# Minibinder mutations against a bacterial gamma-glutamylcyclotransferase

The target was a bacterial gamma-glutamylcyclotransferase.

Target sequence: MTSEPNVIFTYGTLRPDLGDRPEAHAFRASATHLGPASFQGKLYAISWYPGVVDSTDPSDRVTGDLYEIGTGPDFFEKLDTYEGCAPPWPEPYEYIRAIRDVTFNGRTESAWIYLFNWPITNQTCIESGDFANHTPRSR

Starting binder sequence: MVEELRRQIEEARTSEEVTRVFKRTYREYERSTDPAEQVGYLNLFVMARERMEEFYARELGVRFPPLI

All structures and binding effects described here were computed, and none was measured.

## The third helix and the terminal loop

Step 1 changed binder phenylalanine 45, which lay against target Trp118 from the third helix, to methionine. The mutation was predicted to strengthen binding and was kept. Methionine held that contact, and binder Val46 now reached the tryptophan too, suggesting that a flexible side chain let the helix settle more closely.

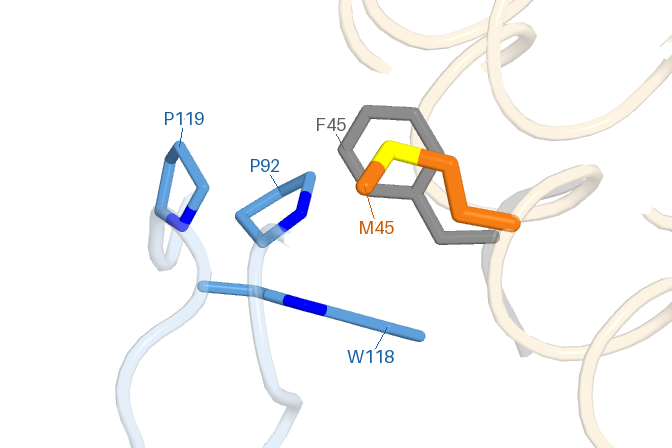
Phenylalanine 45 to methionine near target Pro92, Trp118 and Pro119, with the old side chain gray, the new one orange and target residues blue. Each close-up shows one of several predicted models, with close polar atoms joined by dashes; the text follows the consensus of the predictions, so the two can differ.

In step 2, binder valine 39, resting on target Asn122, went to alanine. Predicted binding was about the same, so valine stayed. Alanine still reached Asn122, which may have made the extra carbons dispensable.

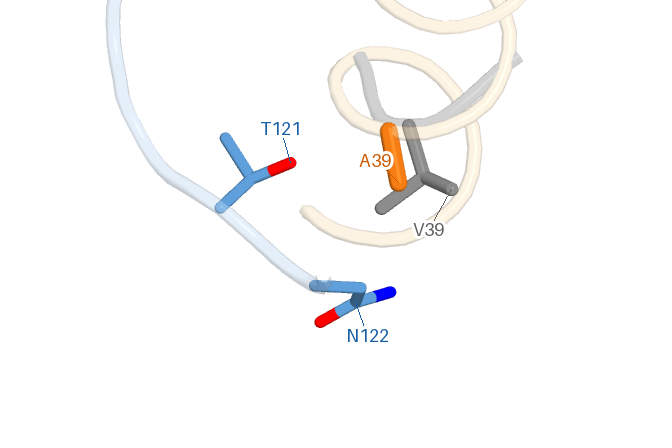
Valine 39 to alanine beside target Thr121 and Asn122.

Step 3 repeated valine 39 to alanine and added arginine 63 to tyrosine and isoleucine 68 to asparagine in the binder's terminal loop. Arg63 had sat near the like-charged target Arg21, while Ile68 touched target Tyr11, Glu83 and Tyr95. The set left predicted binding essentially unchanged and was dropped. Tyr63 hydrogen-bonded to target Arg21, and Asn68 to target Glu83 and Tyr95, but the cost of stripping water from polar groups may have offset these gains.

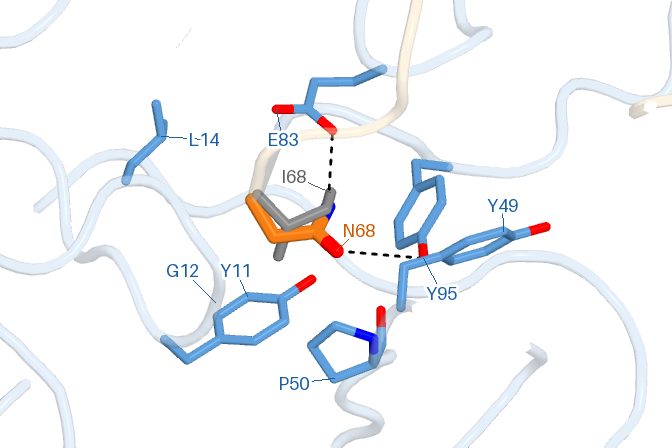
Isoleucine 68 to asparagine among target Tyr11, Gly12, Glu83 and Tyr95.

Step 4 took binder glutamate 53 to aspartate, tyrosine 56 to glutamate and isoleucine 68 to valine. Glu53 had grazed target Trp89, and Tyr56 had covered target Pro88 and Trp89 while bonding to the Pro88 backbone. This combination was predicted to weaken binding greatly and was rejected. Glu56 scarcely reached Trp89, and binder Pro65 and Pro66 lost contacts. A charge beside nonpolar rings may have been costly, though no mutation was isolated.

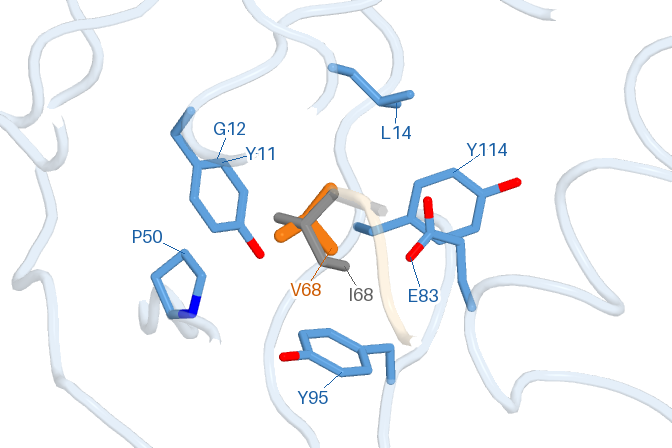
Isoleucine 68 to valine among target Tyr11, Pro50, Glu83 and Tyr95.

Step 5 changed binder tyrosine 56 to alanine, leucine 67 to threonine and isoleucine 68 to arginine. Leu67 had nestled against target Leu14, Glu23 and Tyr82, its backbone bonded to target Thr13 and Glu83. The three were predicted to weaken binding sharply and were discarded. Ala56 made no lasting contact, Thr67 only brushed Thr13, and Arg68 took over the backbone bonds to that residue. Salt bridges from Arg68 to target Glu83 and Glu94 apparently could not compensate for a displaced tail.

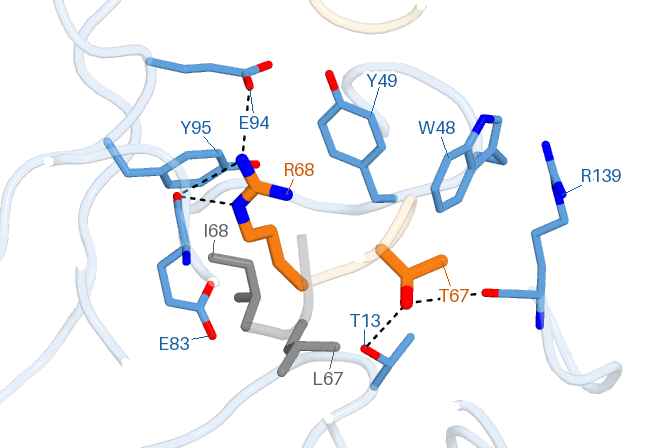
Isoleucine 68 to arginine and leucine 67 to threonine near target Thr13, Glu83, Glu94 and Tyr95.

In step 6, binder glutamate 53, at the edge of target Trp89, became methionine, and valine 62, which lacked a steady contact, became threonine. The pair was predicted to weaken binding and was not retained. Met53 leaned on Trp89 and Thr62 bonded to target Tyr82, while binder Arg49 left target Trp118 and bonded to target Tyr49. These contacts did not clearly explain the decline.

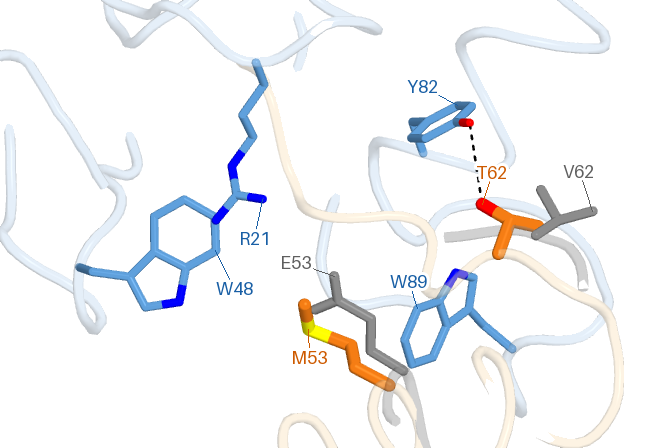
Glutamate 53 to methionine and valine 62 to threonine near target Trp48, Tyr82 and Trp89.

Step 7 combined binder valine 39 to isoleucine, methionine 45 to isoleucine and proline 65 to histidine. The old residues had touched target Asn122, Trp118 and a patch of Arg21, Glu23, Trp48 and Tyr82, respectively. Together the mutations were predicted to weaken binding, so none was kept. His65 bonded to target Arg21 but gave up Glu23 and Tyr82, Ile39 lost its contact, and binder Val46 left Trp118. Looser packing at several sites was a plausible cause.

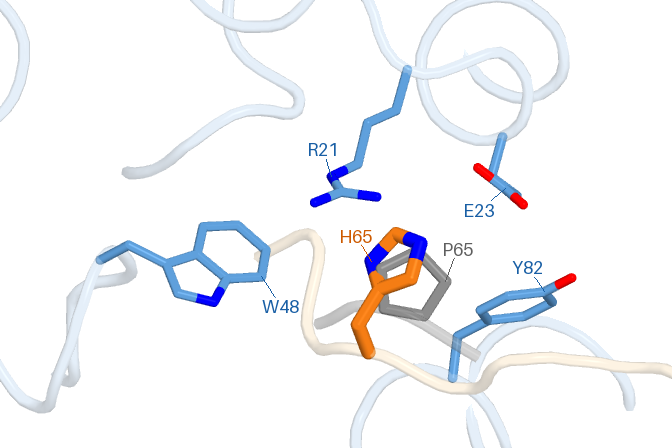
Proline 65 to histidine beside target Arg21, Glu23, Trp48 and Tyr82.

Step 8 changed binder leucine 42, lying on target Pro119 and Thr121, to isoleucine, and leucine 67, seated by target Leu14 and Tyr82, to methionine. Predicted binding hardly moved, and both leucines stayed. Ile42 lost Thr121, whereas Met67 preserved the backbone bonds and added target Ala24, suggesting that another long nonpolar side chain could serve there.

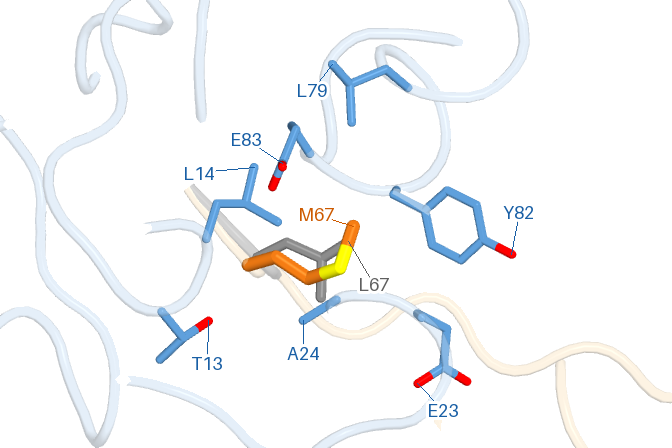
Leucine 67 to methionine among target Thr13, Leu14, Glu23, Ala24 and Tyr82.

## The faces of the helices

Step 9 took binder threonine 19 to methionine, glutamate 50 to lysine and glutamate 53 to tryptophan. Thr19 had touched target Pro90, Glu50 had hydrogen-bonded to target Ser47, and Glu53 had skimmed target Trp89. The set was predicted to weaken binding severely and was abandoned. Lys50 lost the serine bond, and Trp53 spread across target Trp48, Tyr49 and Trp89. Binder Val39, Leu42 and Phe64 each lost a contact, so the bulky ring may have shifted the helix.

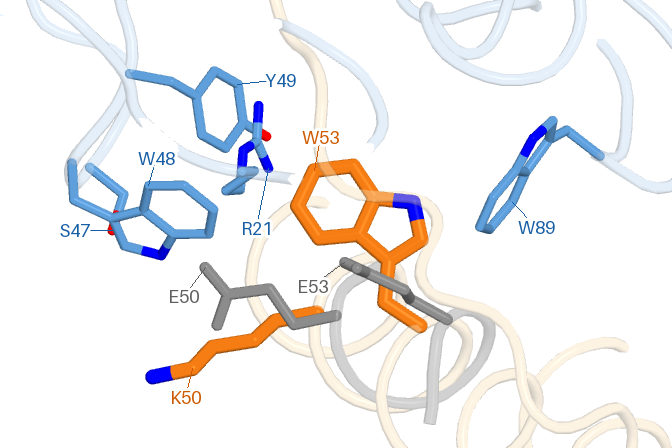
Glutamate 53 to tryptophan and glutamate 50 to lysine near target Ser47, Trp48, Tyr49 and Trp89.

Step 10 changed only binder glutamate 53, beside target Trp89, to arginine. This mutation was predicted to weaken binding, and glutamate remained. Arginine lay against Trp89, but binder Pro65 lost target Trp48. As with methionine and tryptophan, a larger residue here may have disturbed neighboring contacts.

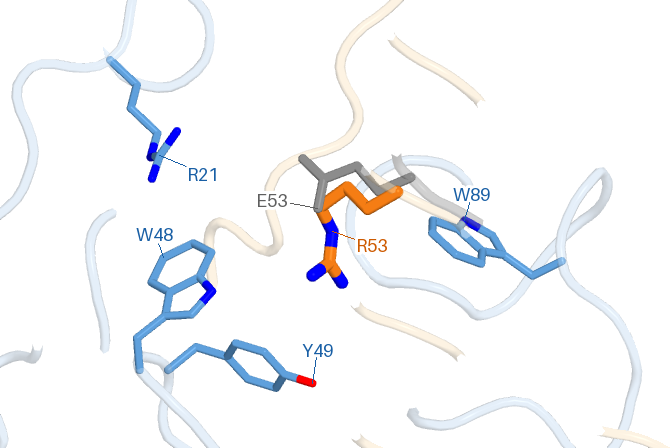
Glutamate 53 to arginine near target Arg21, Trp48, Tyr49 and Trp89.

Step 11 paired binder leucine 42 to threonine with asparagine 43 to aspartate. Leu42 had rested on target Pro119 and Thr121, and Asn43 had bonded to target Asn122. The pair was predicted to strengthen binding and yielded the best design so far. Thr42 kept both contacts and added a hydrogen bond to Thr121, Asp43 lost its bond, and binder Tyr26 reached Pro119. A small hydroxyl-bearing residue plausibly suited this partly polar edge, although neither mutation was tested alone.

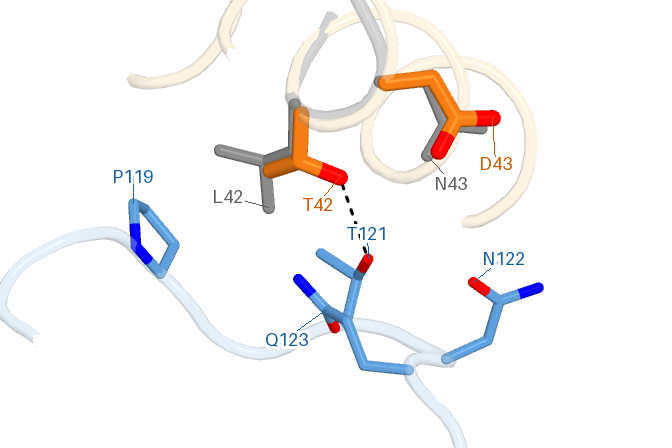
Leucine 42 to threonine and asparagine 43 to aspartate beside target Pro119, Thr121 and Asn122.

## The terminal pocket and the interface rim

In step 12, binder isoleucine 68, packed against target Tyr11, Glu83 and Tyr95, went to asparagine by itself. No clear change in binding was predicted, and isoleucine stayed. Asparagine retained the backbone bonds and added bonds to target Gly12 and Glu83, perhaps trading nonpolar contact evenly for polar contact.

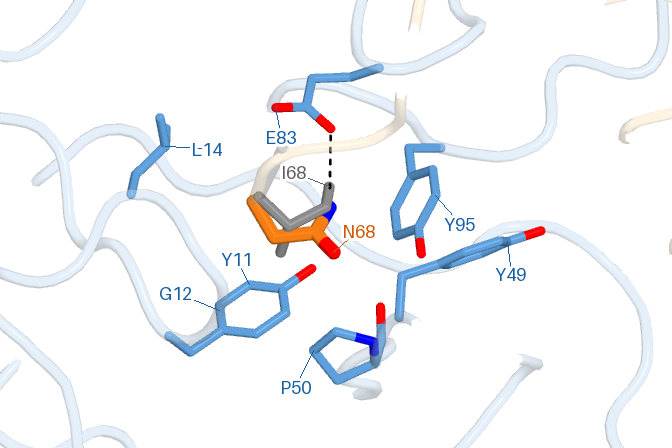
Isoleucine 68 to asparagine near target Tyr11, Gly12, Glu83 and Tyr95.

Step 13 changed binder phenylalanine 22 to tyrosine, tyrosine 56 to phenylalanine and leucine 60 to proline. Phe22 had packed against target Pro90, Pro92 and Trp118, Tyr56 had bonded to target Pro88, and Leu60 had brushed that proline. The combination was predicted to weaken binding markedly and was rejected. Tyr22 added bonds to target Pro92 and Trp118, Phe56 lost its bond, and Pro60 made no steady contact. Proline may have distorted the helix end, since binder Phe64 and Pro65 also lost contacts, but its effect was not isolated.

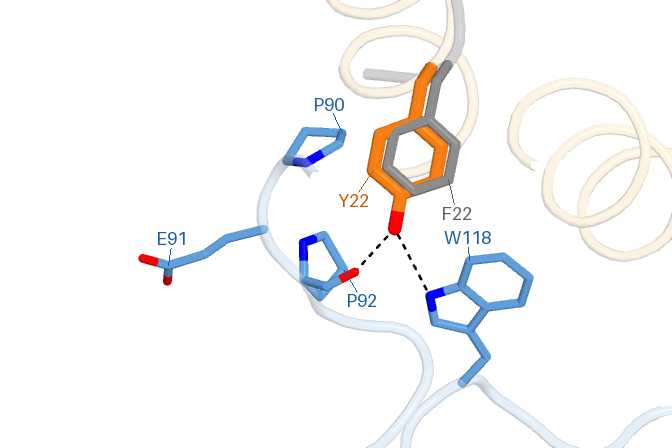
Phenylalanine 22 to tyrosine among target Pro90, Glu91, Pro92 and Trp118.

Step 14 took binder isoleucine 68, in its pocket by target Tyr11 and Tyr95, to phenylalanine. Predicted binding stayed level, and the mutation was not adopted. The ring reached target Tyr114 with the backbone bonds intact, so the pocket seemed to accept bulk without rewarding it.

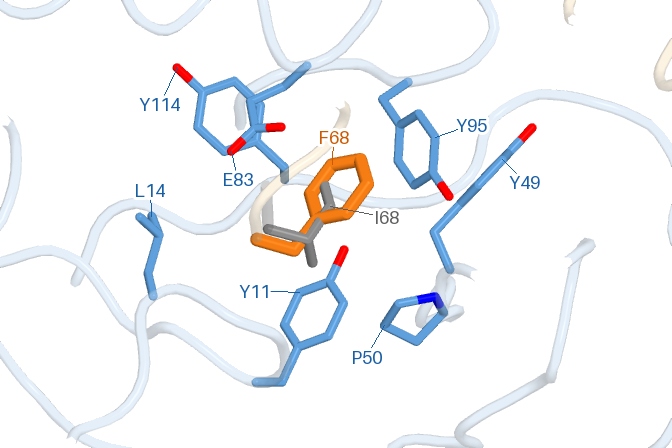
Isoleucine 68 to phenylalanine among target Tyr11, Glu83, Tyr95 and Tyr114.

Binder glutamine 38, only glancing off target Thr121, became serine in step 15. This made little difference to predicted binding, so glutamine remained. Serine was equally marginal, as might be expected at the rim.

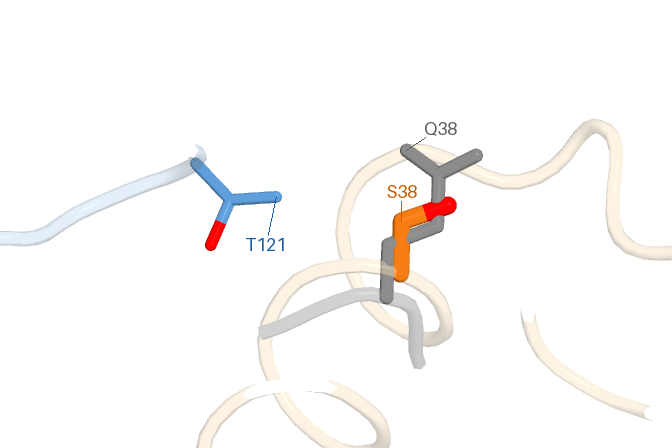
Glutamine 38 to serine beside target Thr121.

Step 16 changed binder tyrosine 56, which covered target Pro88 and Trp89, to asparagine. Binding was predicted to be about the same, and tyrosine was retained. Asparagine lost the hydrogen bond and most of the packing, while binder Glu53 closed on Trp89, possibly compensating. Loss of the tyrosine alone therefore seemed insufficient to explain steps 4, 5 and 13.

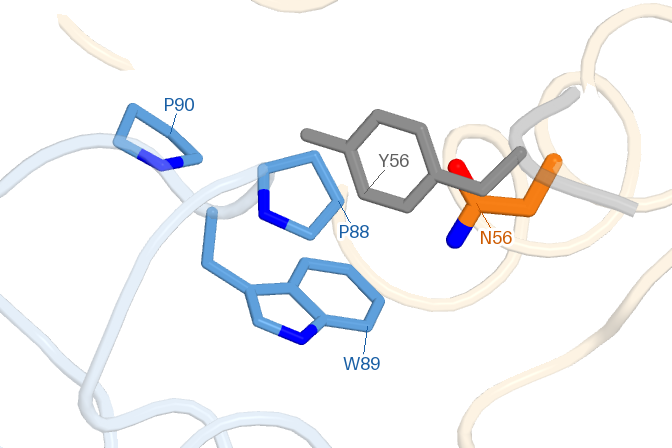
Tyrosine 56 to asparagine near target Pro88, Trp89 and Pro90.

In step 17, binder proline 66, lying on target Trp48 and Tyr49, went to lysine. The predicted effect was neutral, and proline stayed. Lysine formed a salt bridge with target Glu94, but binder Arg49 stopped packing against that residue and Ile68 lost its backbone bond to target Tyr11. The gains and losses may have canceled.

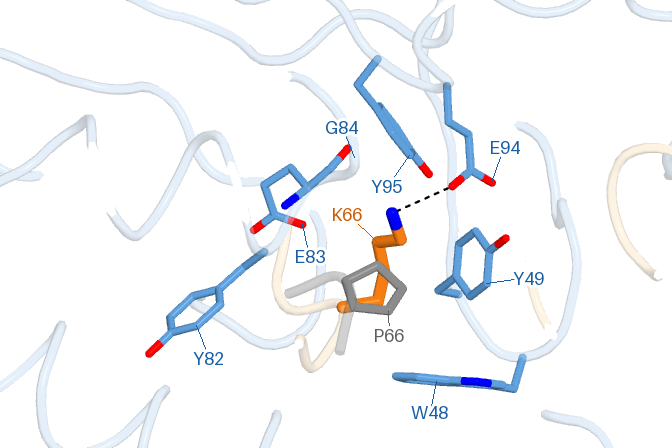
Proline 66 to lysine near target Trp48, Tyr49, Glu83, Glu94 and Tyr95.

Step 18 combined binder methionine 45 to leucine, proline 65 to glutamate and isoleucine 68 to methionine. Met45 had touched target Trp118, Pro65 target Arg21, Glu23 and Tyr82, and Ile68 target Tyr11, Glu83 and Tyr95. The three were predicted to strengthen binding and were kept. Leu45 stayed on Trp118, Glu65 formed salt bridges with target Arg21 and Arg139, and Met68 extended to target Pro50 and Tyr114. Charge pairing and a fuller pocket may both have helped, though their shares were unresolved.

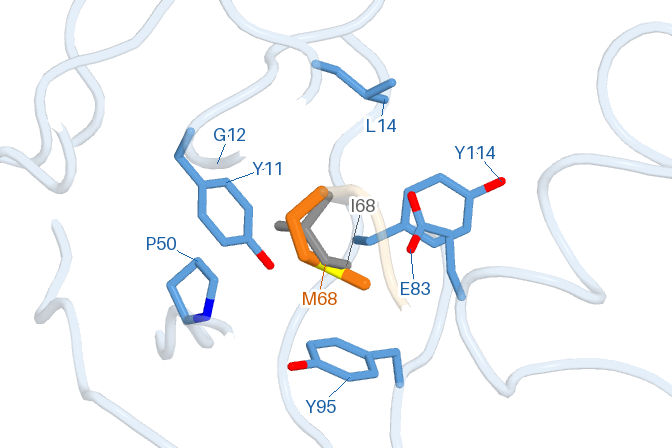
Isoleucine 68 to methionine among target Tyr11, Pro50, Glu83, Tyr95 and Tyr114.

## The interface as a whole

Step 18 gave the best design overall, predicted to bind far more strongly than the starting binder. It carried Thr42, Asp43, Leu45, Glu65 and Met68.

Final binder sequence: MVEELRRQIEEARTSEEVTRVFKRTYREYERSTDPAEQVGYTDLLVMARERMEEFYARELGVRFEPLM

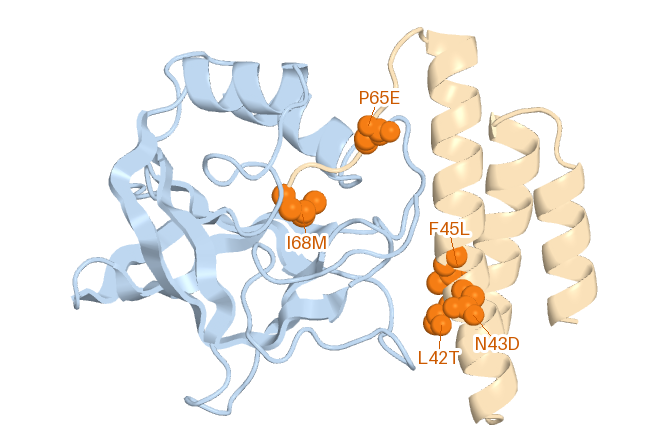
The final complex, with the target pale blue, the binder pale orange and side chains that differ from the start as orange spheres.

The predictions favored a binder that held two regions of the target. On the surface formed by target Trp89, Pro90, Pro92, Trp118 and Pro119, the best design placed aromatic rings at binder positions 22, 26 and 29 and a nonpolar, nonaromatic residue at 45, either methionine or leucine. Beside these, Thr42, introduced with Asp43, bonded to target Thr121, while binder Arg49 and Glu50 paired with target Glu94 and Ser47.

In the second region, the favored tail had binder Phe64 against target Tyr82 and Trp89, an acidic residue at 65 facing target Arg21 and Arg139, and a long nonpolar residue at 67. The backbone of binder residues 67 and 68 bonded to target residues 11 to 13 and Glu83. Binder position 68 accepted varied side chains, and positions 38, 39, 56 and 66 each tolerated a single substitution.

The predictions disfavored larger residues at binder position 53, as well as combinations that put proline in the third helix, glutamate at 56, or threonine and arginine at 67 and 68. Added hydrogen bonds and salt bridges often brought no predicted gain when existing contacts were lost.